# Swapping side chains on a minibinder against a bacterial nitrite reductase

The target was a bacterial ammonia-forming cytochrome nitrite reductase, possibly just one domain of it: MAGGRTEGSRGGHPAPDLELRNRALDELVALIHDLAASRTGGRSDEALAGARALQRKAQFMVDFVEAENSMGFHAPQEAARILGEAIDYARQGQLALRGELSPRP

The starting design was an 86-residue minibinder: PFNLLMEFSRLRSEGMSPEEIVETLGEMAIRAVREENGGVDEEEVREIVRRFVRALTPEGEEEEEEPDMERAMEAQDEFEELMDAA

Folding the sequences together gives this model.
């Protein structure tokens, strides 16, 4: 009989702003990898400047929410909005790199 | 390397008021610029730090005040320009 549930550890679901933070970090990591790949592929610093600015914005917003968390401030709607903006900035950076990446001639 | 936001966060987590943070973070930032460039305009750095801290700690008489991330980043960008000055 192959039935039965395998419930591993129980930690409950992360708090909503922790889930958004993890998503923002995932998008940041993706953008950082895309920037590194674009630079290795020969893109100049000027060509990457817009995506790099978006990466810096997203990173700053995530870092700020971490600082708010460590200081015990409880403003979950504001944290969620800031993290949503961070995700959006990181995705814009990824799209800018894809839109600026010409097909290999 | 010196990170303005990380030091701000640490000082605030220690219970410092915004005014205490401006003073302490300002001194740390002045030292960082001086070490990197050999010289520093201390009042310029203090003004940058003040704008950074005020952007991130809106005074609490209005419950709906939000941190001004764009102003904080502008101040941080100005600080980084001082760190990169030739």
């Amino acid at each position: 009989m192959a039935g039965g549930r395998t419930e591993g550890s129980r930690g409950g679901h992360p708090a909503p702003d922790l889930e958004l933070r993890n998503r923002a970090l995932d998008e940041l990591v993706a953008l950082i990898h895309d920037l590194a790949a674009s630079r290795t592929g020969g893109r100049s610093d000027e060509a990457l400047a817009g995506a790099r600015a978006l990466q810096r914005k997203a990173q700053f917003m995530v870092d700020f929410v971490e600082a708010e968390n460590s200081m015990g401030f409880h403003a979950p709607q504001e944290a969620a909005r800031i993290l949503g903006e961070a995700i959006d900035y990181a995705r814009q950076g990824q799209l800018a790199l894809r839109g600026e990446l010409s097909p290999r001639p | 390397p010196f990170n303005l936001l990380m030091e701000f966060s640490r000082l605030r987590s220690e219970g410092m008021s915004p005014e205490e943070i401006v003073e302490t973070l300002g001194e740390m930032a002045i030292r960082a610029v001086r070490e990197e460039n050999g010289g520093v305009d201390e009042e310029e750095v203090r003004e940058i730090v003040r704008r950074f801290v005020r952007a991130l700690t809106p005074e609490g008489e209005e419950e709906e005040e939000e941190p001004d991330m764009e102003r904080a980043m502008e101040a941080q960008d100005e600080f980084e320009e001082l760190m990169d000055a030739a």

The site was mostly helical. The target's Phe60, Met61 and Phe64 formed a hydrophobic patch that continued through Ala67 and Met71 to Phe73 in a loop, with charged residues nearby, including Arg56, Lys57, Glu68 and Arg81. The binder met this surface with helices 1, 3 and 4 and one loop.

All structures and binding outcomes here were computed, not measured. Each mutant was made from, and compared with, the best design so far, called the template.

## 1. Phe52 to Asp

The binder's Phe52, in helix 3, rested against target Phe60. With Asp there, computed binding went down sharply, and no reliable pose emerged. The swap probably removed aromatic packing while putting a charge beside a nonpolar ring.

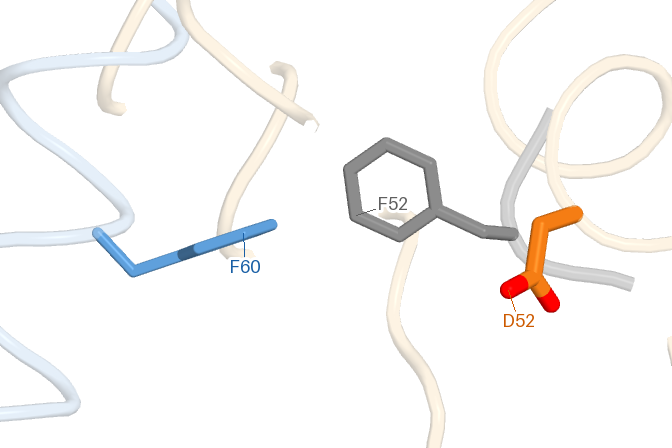
Phe52 to Asp beside target Phe60, overlaid on the template's pose, with the old side chain gray, the new one orange and target residues blue. Each close-up shows one of several predicted models, with close polar atoms joined by dashes; the description keeps to bonds found in a majority of the models.

## 2. Met69 to Gln

From helix 4, Met69 lay across the target's Phe60, Met61 and Phe64. The Gln mutant ranked lower and could not be placed with confidence. Gln has a similar reach, but its amide presumably paid a price for leaving water in such greasy surroundings.

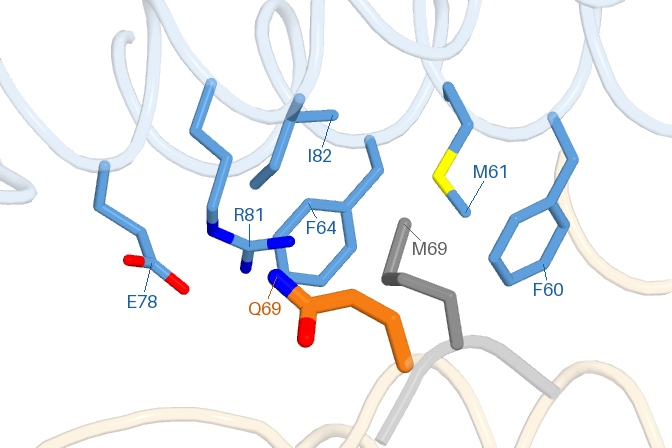
Met69 to Gln among target residues including Phe60, Met61 and Phe64.

## 3. Ala72 to Pro

Ala72, also in helix 4, touched target Phe60. Computed binding went down with Pro, and the pose was uncertain. Lacking a backbone NH, proline may have distorted the helix.

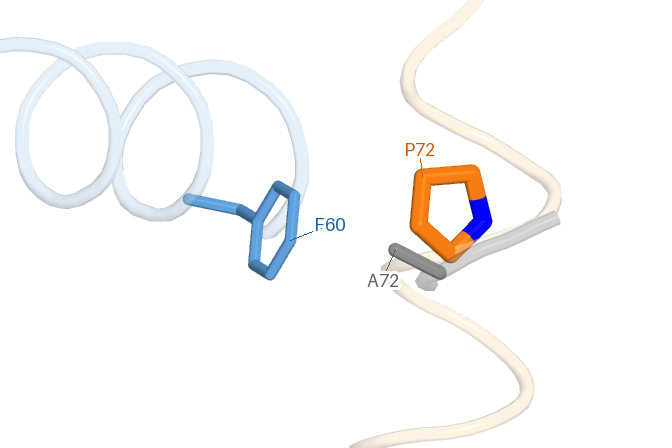
Ala72 to Pro next to target Phe60.

## 4. Arg12 to Phe

In helix 1, Arg12 leaned on target Phe73. Swapping it for Phe gave a lower-ranking mutant with no dependable pose. An aromatic partner might seem natural here, but a flexible, charged side chain may have been better suited to this end of the site.

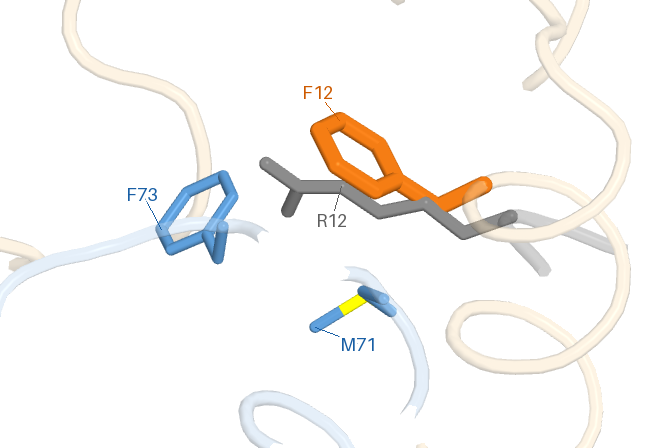
Arg12 to Phe with target Met71 and Phe73.

## 5. Ser9 to Glu

Ser9, a turn earlier in helix 1, contacted target Ala67. With Glu, computed binding went up, and this mutant became the template.

Glu9 reached the target's Ala67 and Glu68, while binder Leu5 lost contact with target Phe60. Extra packing may have helped, but two negative charges now sat close together, so the contacts did not fully explain the gain.

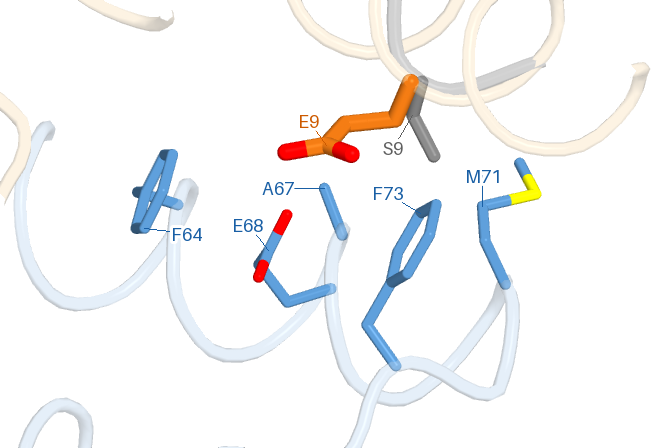
Ser9 to Glu near target Ala67, Glu68 and Met71, with the old binder overlaid on the new pose.

## 6. Met6 to Asp, Glu9 to Leu and Glu66 to Asp

In helix 1, Met6 touched target Ala67, and Glu9 touched target Ala67 and Glu68. The binder's loop residue Glu66 formed a salt bridge with target Arg81. This mutant ranked far lower, without a trustworthy pose. A charge beside Ala67 or a shorter reach toward Arg81 could have hurt, but the swaps were not tested separately.

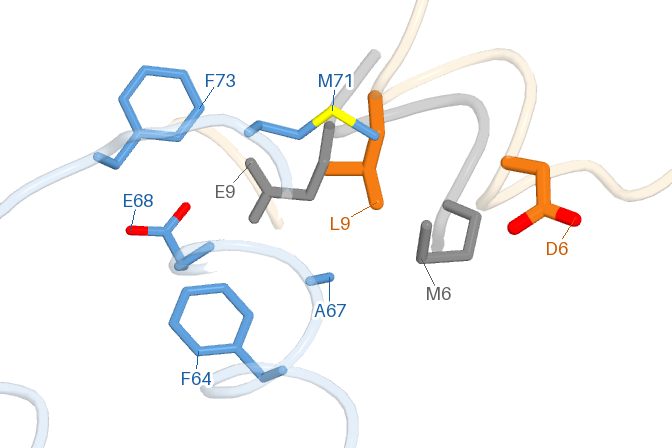
Glu9 to Leu and Met6 to Asp, overlaid on the template's pose near target Phe64, Ala67 and Glu68.

## 7. Ala72 to Leu

This swap enlarged the small binder side chain facing target Phe60. Computed binding went down steeply. Leu72 touched the target's Phe60 and Phe64, and binder Leu5 regained Phe60, so the added contacts were a poor guide. The extra bulk may have kept helix 4 from seating well.

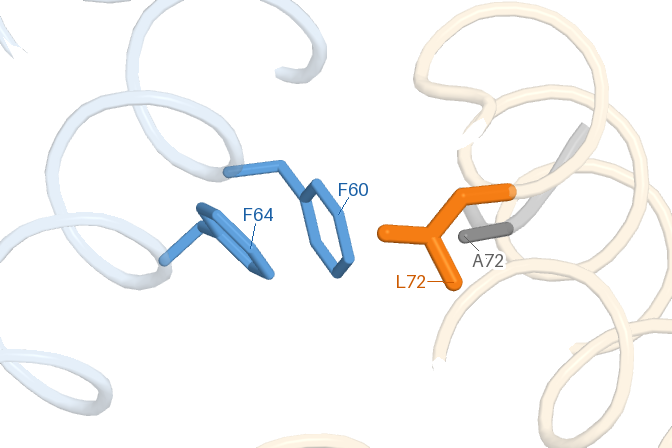
Ala72 to Leu with target Phe60 and Phe64.

## 8. Ser13 to Thr

Ser13 in helix 1 sat against the target's Met71 and Phe73. The Thr mutant ranked far lower, and its placement was unclear. That was a large effect for one methyl group, perhaps because branching next to the backbone fitted poorly in this helical position.

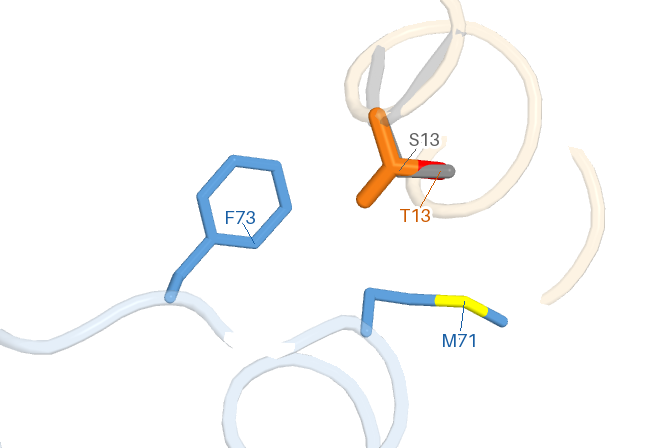
Ser13 to Thr, overlaid on the template's pose beside target Met71 and Phe73.

## 9. Arg12 to Pro

In this template, Arg12 paired with target Glu68 as well as touching target Phe73. Pro sent computed binding far down. It made no lasting target contact, and the pose shifted: binder Met6 left target Ala67, binder Glu9 left target Glu68, and binder Leu5 picked up target Phe60. A lost salt bridge and a disturbed helix were both plausible causes.

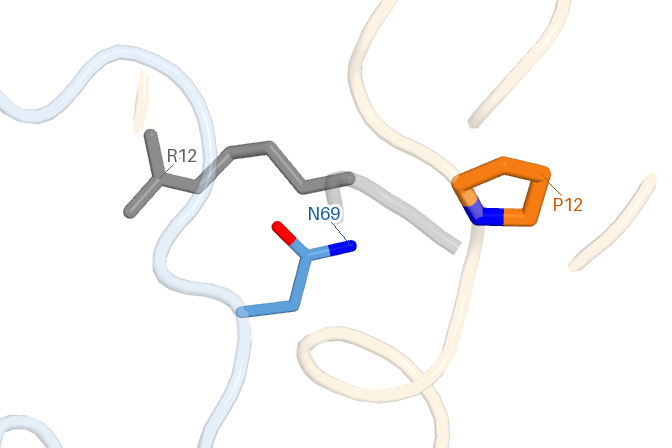
Arg12 to Pro near target Asn69, with the old binder overlaid on the new pose.

## 10. Met73 to Glu

The binder's Met73, in helix 4, lay along the target's Arg56, Lys57 and Phe60. The Glu mutant ranked higher and became the template.

Glu73 kept those contacts and added a salt bridge to Arg56, while binder Glu70 gained a hydrogen bond to target Tyr89. Glutamate probably suited this basic edge because its methylenes could pack while its tip supplied the opposite charge.

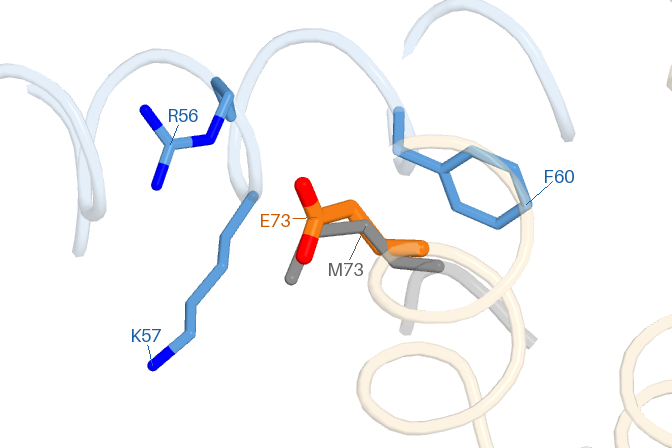
Met73 to Glu with target Arg56, Lys57 and Phe60.

## 11. Ile48 to Val, Met69 to Leu and Glu70 to Asp

Ile48 in helix 3 had no persistent target contact. Met69 touched the target's Phe60, Met61, Phe64 and Ile82, while Glu70 touched target Lys57 and hydrogen-bonded to target Tyr89. Computed binding went up, and all three swaps entered the template.

Val48 stayed out of the interface, and Leu69 kept the same hydrophobic partners. Asp70 retained its contacts and added a salt bridge and a backbone hydrogen bond with Lys57. That pairing was an appealing explanation, though no mutant isolated it.

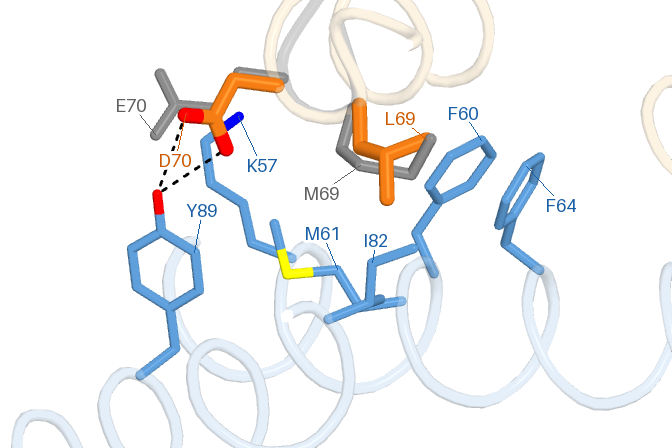
Met69 to Leu and Glu70 to Asp with target Lys57, Phe60, Met61, Phe64, Ile82 and Tyr89.

## 12. Leu5 to Phe, Leu56 to Asn and Glu73 to Leu

Leu5 in helix 1 nestled among the target's Phe60, Asp63, Phe64 and Ala67, and Leu56 in helix 3 met target Phe64. Binder Glu73 now bridged to both target Arg56 and Lys57. The mutant ranked far lower and had no convincing pose. Crowding, lost hydrophobic packing and lost salt bridges could each have contributed.

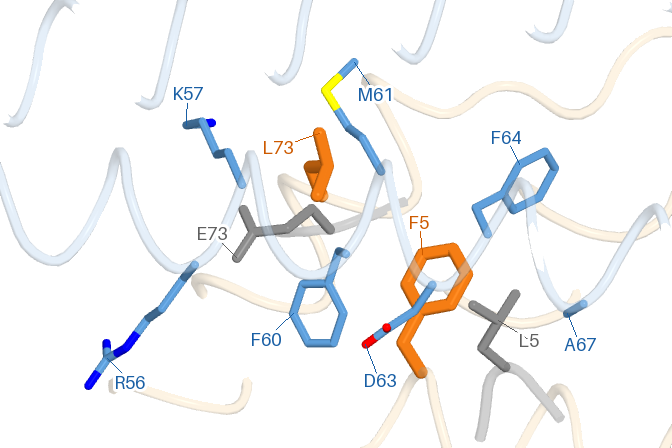
Glu73 to Leu and Leu5 to Phe with target residues including Arg56, Lys57, Phe60 and Phe64.

## 13. Leu5 to Ile, Glu9 to Thr and Arg12 to Val

Along helix 1, Leu5 covered the hydrophobic patch, Glu9 touched the target's Ala67, Glu68 and Met71, and Arg12 engaged target Glu68 and Phe73. Computed binding went down heavily, leaving the pose unresolved. All three replacements were β-branched and may together have weakened the helix, but none could be blamed alone.

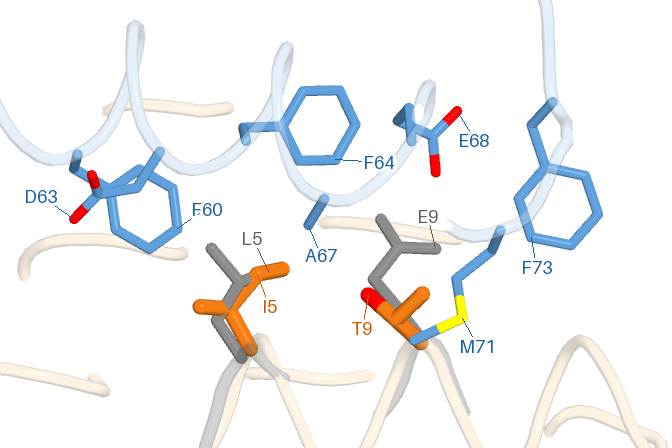
Glu9 to Thr and Leu5 to Ile, overlaid on the template's pose near target Phe60, Phe64, Ala67 and Glu68.

## 14. Glu9 to Tyr

Here Glu9, against the target's Ala67, Glu68 and Met71, was swapped on its own. The mutant ranked far lower. Tyr9 kept those neighbours and also reached target Phe64 and Phe73, but binder Arg12 lost its salt bridge to Glu68. The ring may have disrupted that pair, outweighing any relief from charge repulsion.

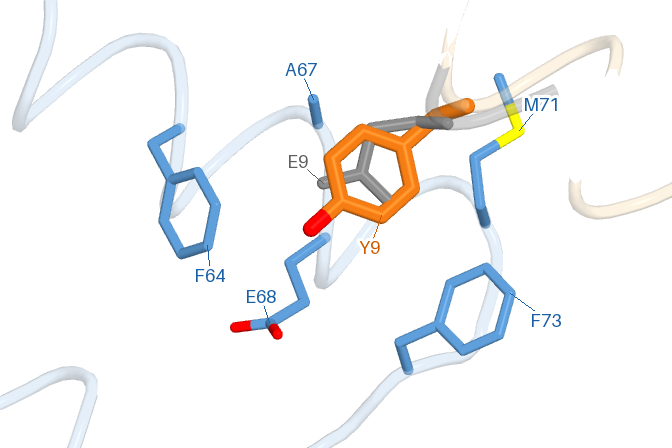
Glu9 to Tyr with target Phe64, Ala67, Glu68, Met71 and Phe73.

## 15. Arg12 to Lys, Ser13 to Gln and Glu73 to Gln

Arg12 paired with target Glu68, Ser13 touched target Met71 and Phe73, and Glu73 bridged to target Arg56 and Lys57. Computed binding was essentially unchanged, and the template was kept.

Lys12 preserved arginine's contacts, and Gln13 added a hydrogen bond to the Met71 backbone. Gln73 kept its packing but traded the salt bridges for a hydrogen bond to Lys57. Gains and losses may have cancelled, or each swap may have mattered little.

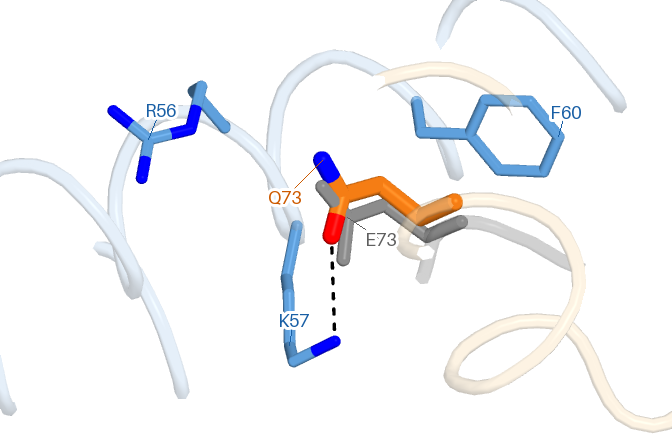
Glu73 to Gln with target Arg56, Lys57 and Phe60.

## 16. Pro67 to Glu

Pro67, in the loop before helix 4, only grazed the target's Phe64 and Glu78. With Glu, the design ranked lower.

Glu67 found no stable partner, and binder Glu65 and Glu66 came near target Glu78 and Glu85, respectively. Binder Leu69 lost target Phe60, and binder Asp70 lost its backbone hydrogen bond with target Lys57. Proline had probably restrained this acidic loop and helped position the helix.

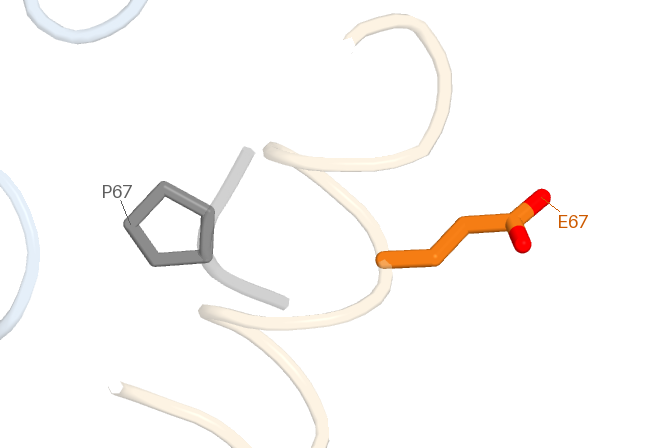
Pro67 to Glu, with the old binder overlaid on the new pose.

## The final design

Mutant 11 was the best overall and ranked far higher than the start: PFNLLMEFERLRSEGMSPEEIVETLGEMAIRAVREENGGVDEEEVREVVRRFVRALTPEGEEEEEEPDLDRAEEAQDEFEELMDAA

It carried Ser9 to Glu, Ile48 to Val, Met69 to Leu, Glu70 to Asp and Met73 to Glu, and its interface was predicted with confidence.

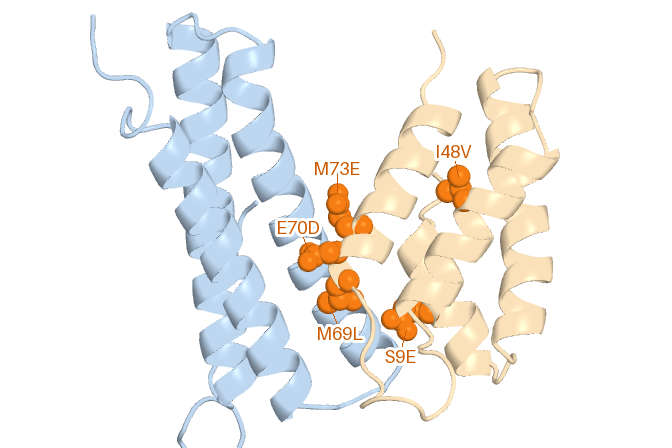
The final complex, with the target pale blue, the binder pale orange and side chains changed from the start as orange spheres.

## What this target wants from a binder

The predictions favored hydrophobic cover for the target's Phe60 and Phe64, supplied by binder Leu5, Phe52, Leu56 and Leu or Met at 69, with a small Ala at 72. Facing target Arg56 and Lys57, they favored an acidic helix 4, where Asp70, Glu73, Glu74 and Asp77 all made salt bridges, although Gln73 was tolerated alongside other swaps.

On helix 1, they favored Glu at 9, a long positive side chain at 12 to reach target Glu68 and Phe73, and Ser at 13, or possibly Gln. In the binder's loop, they favored keeping Pro67, next to the salt bridge from Glu66 to target Arg81.

They disfavored polar replacements at binder positions 52 and 69, proline within the contacting helices, Thr at 13, and bulky swaps such as Tyr9 or Leu72, even when these touched more of the target.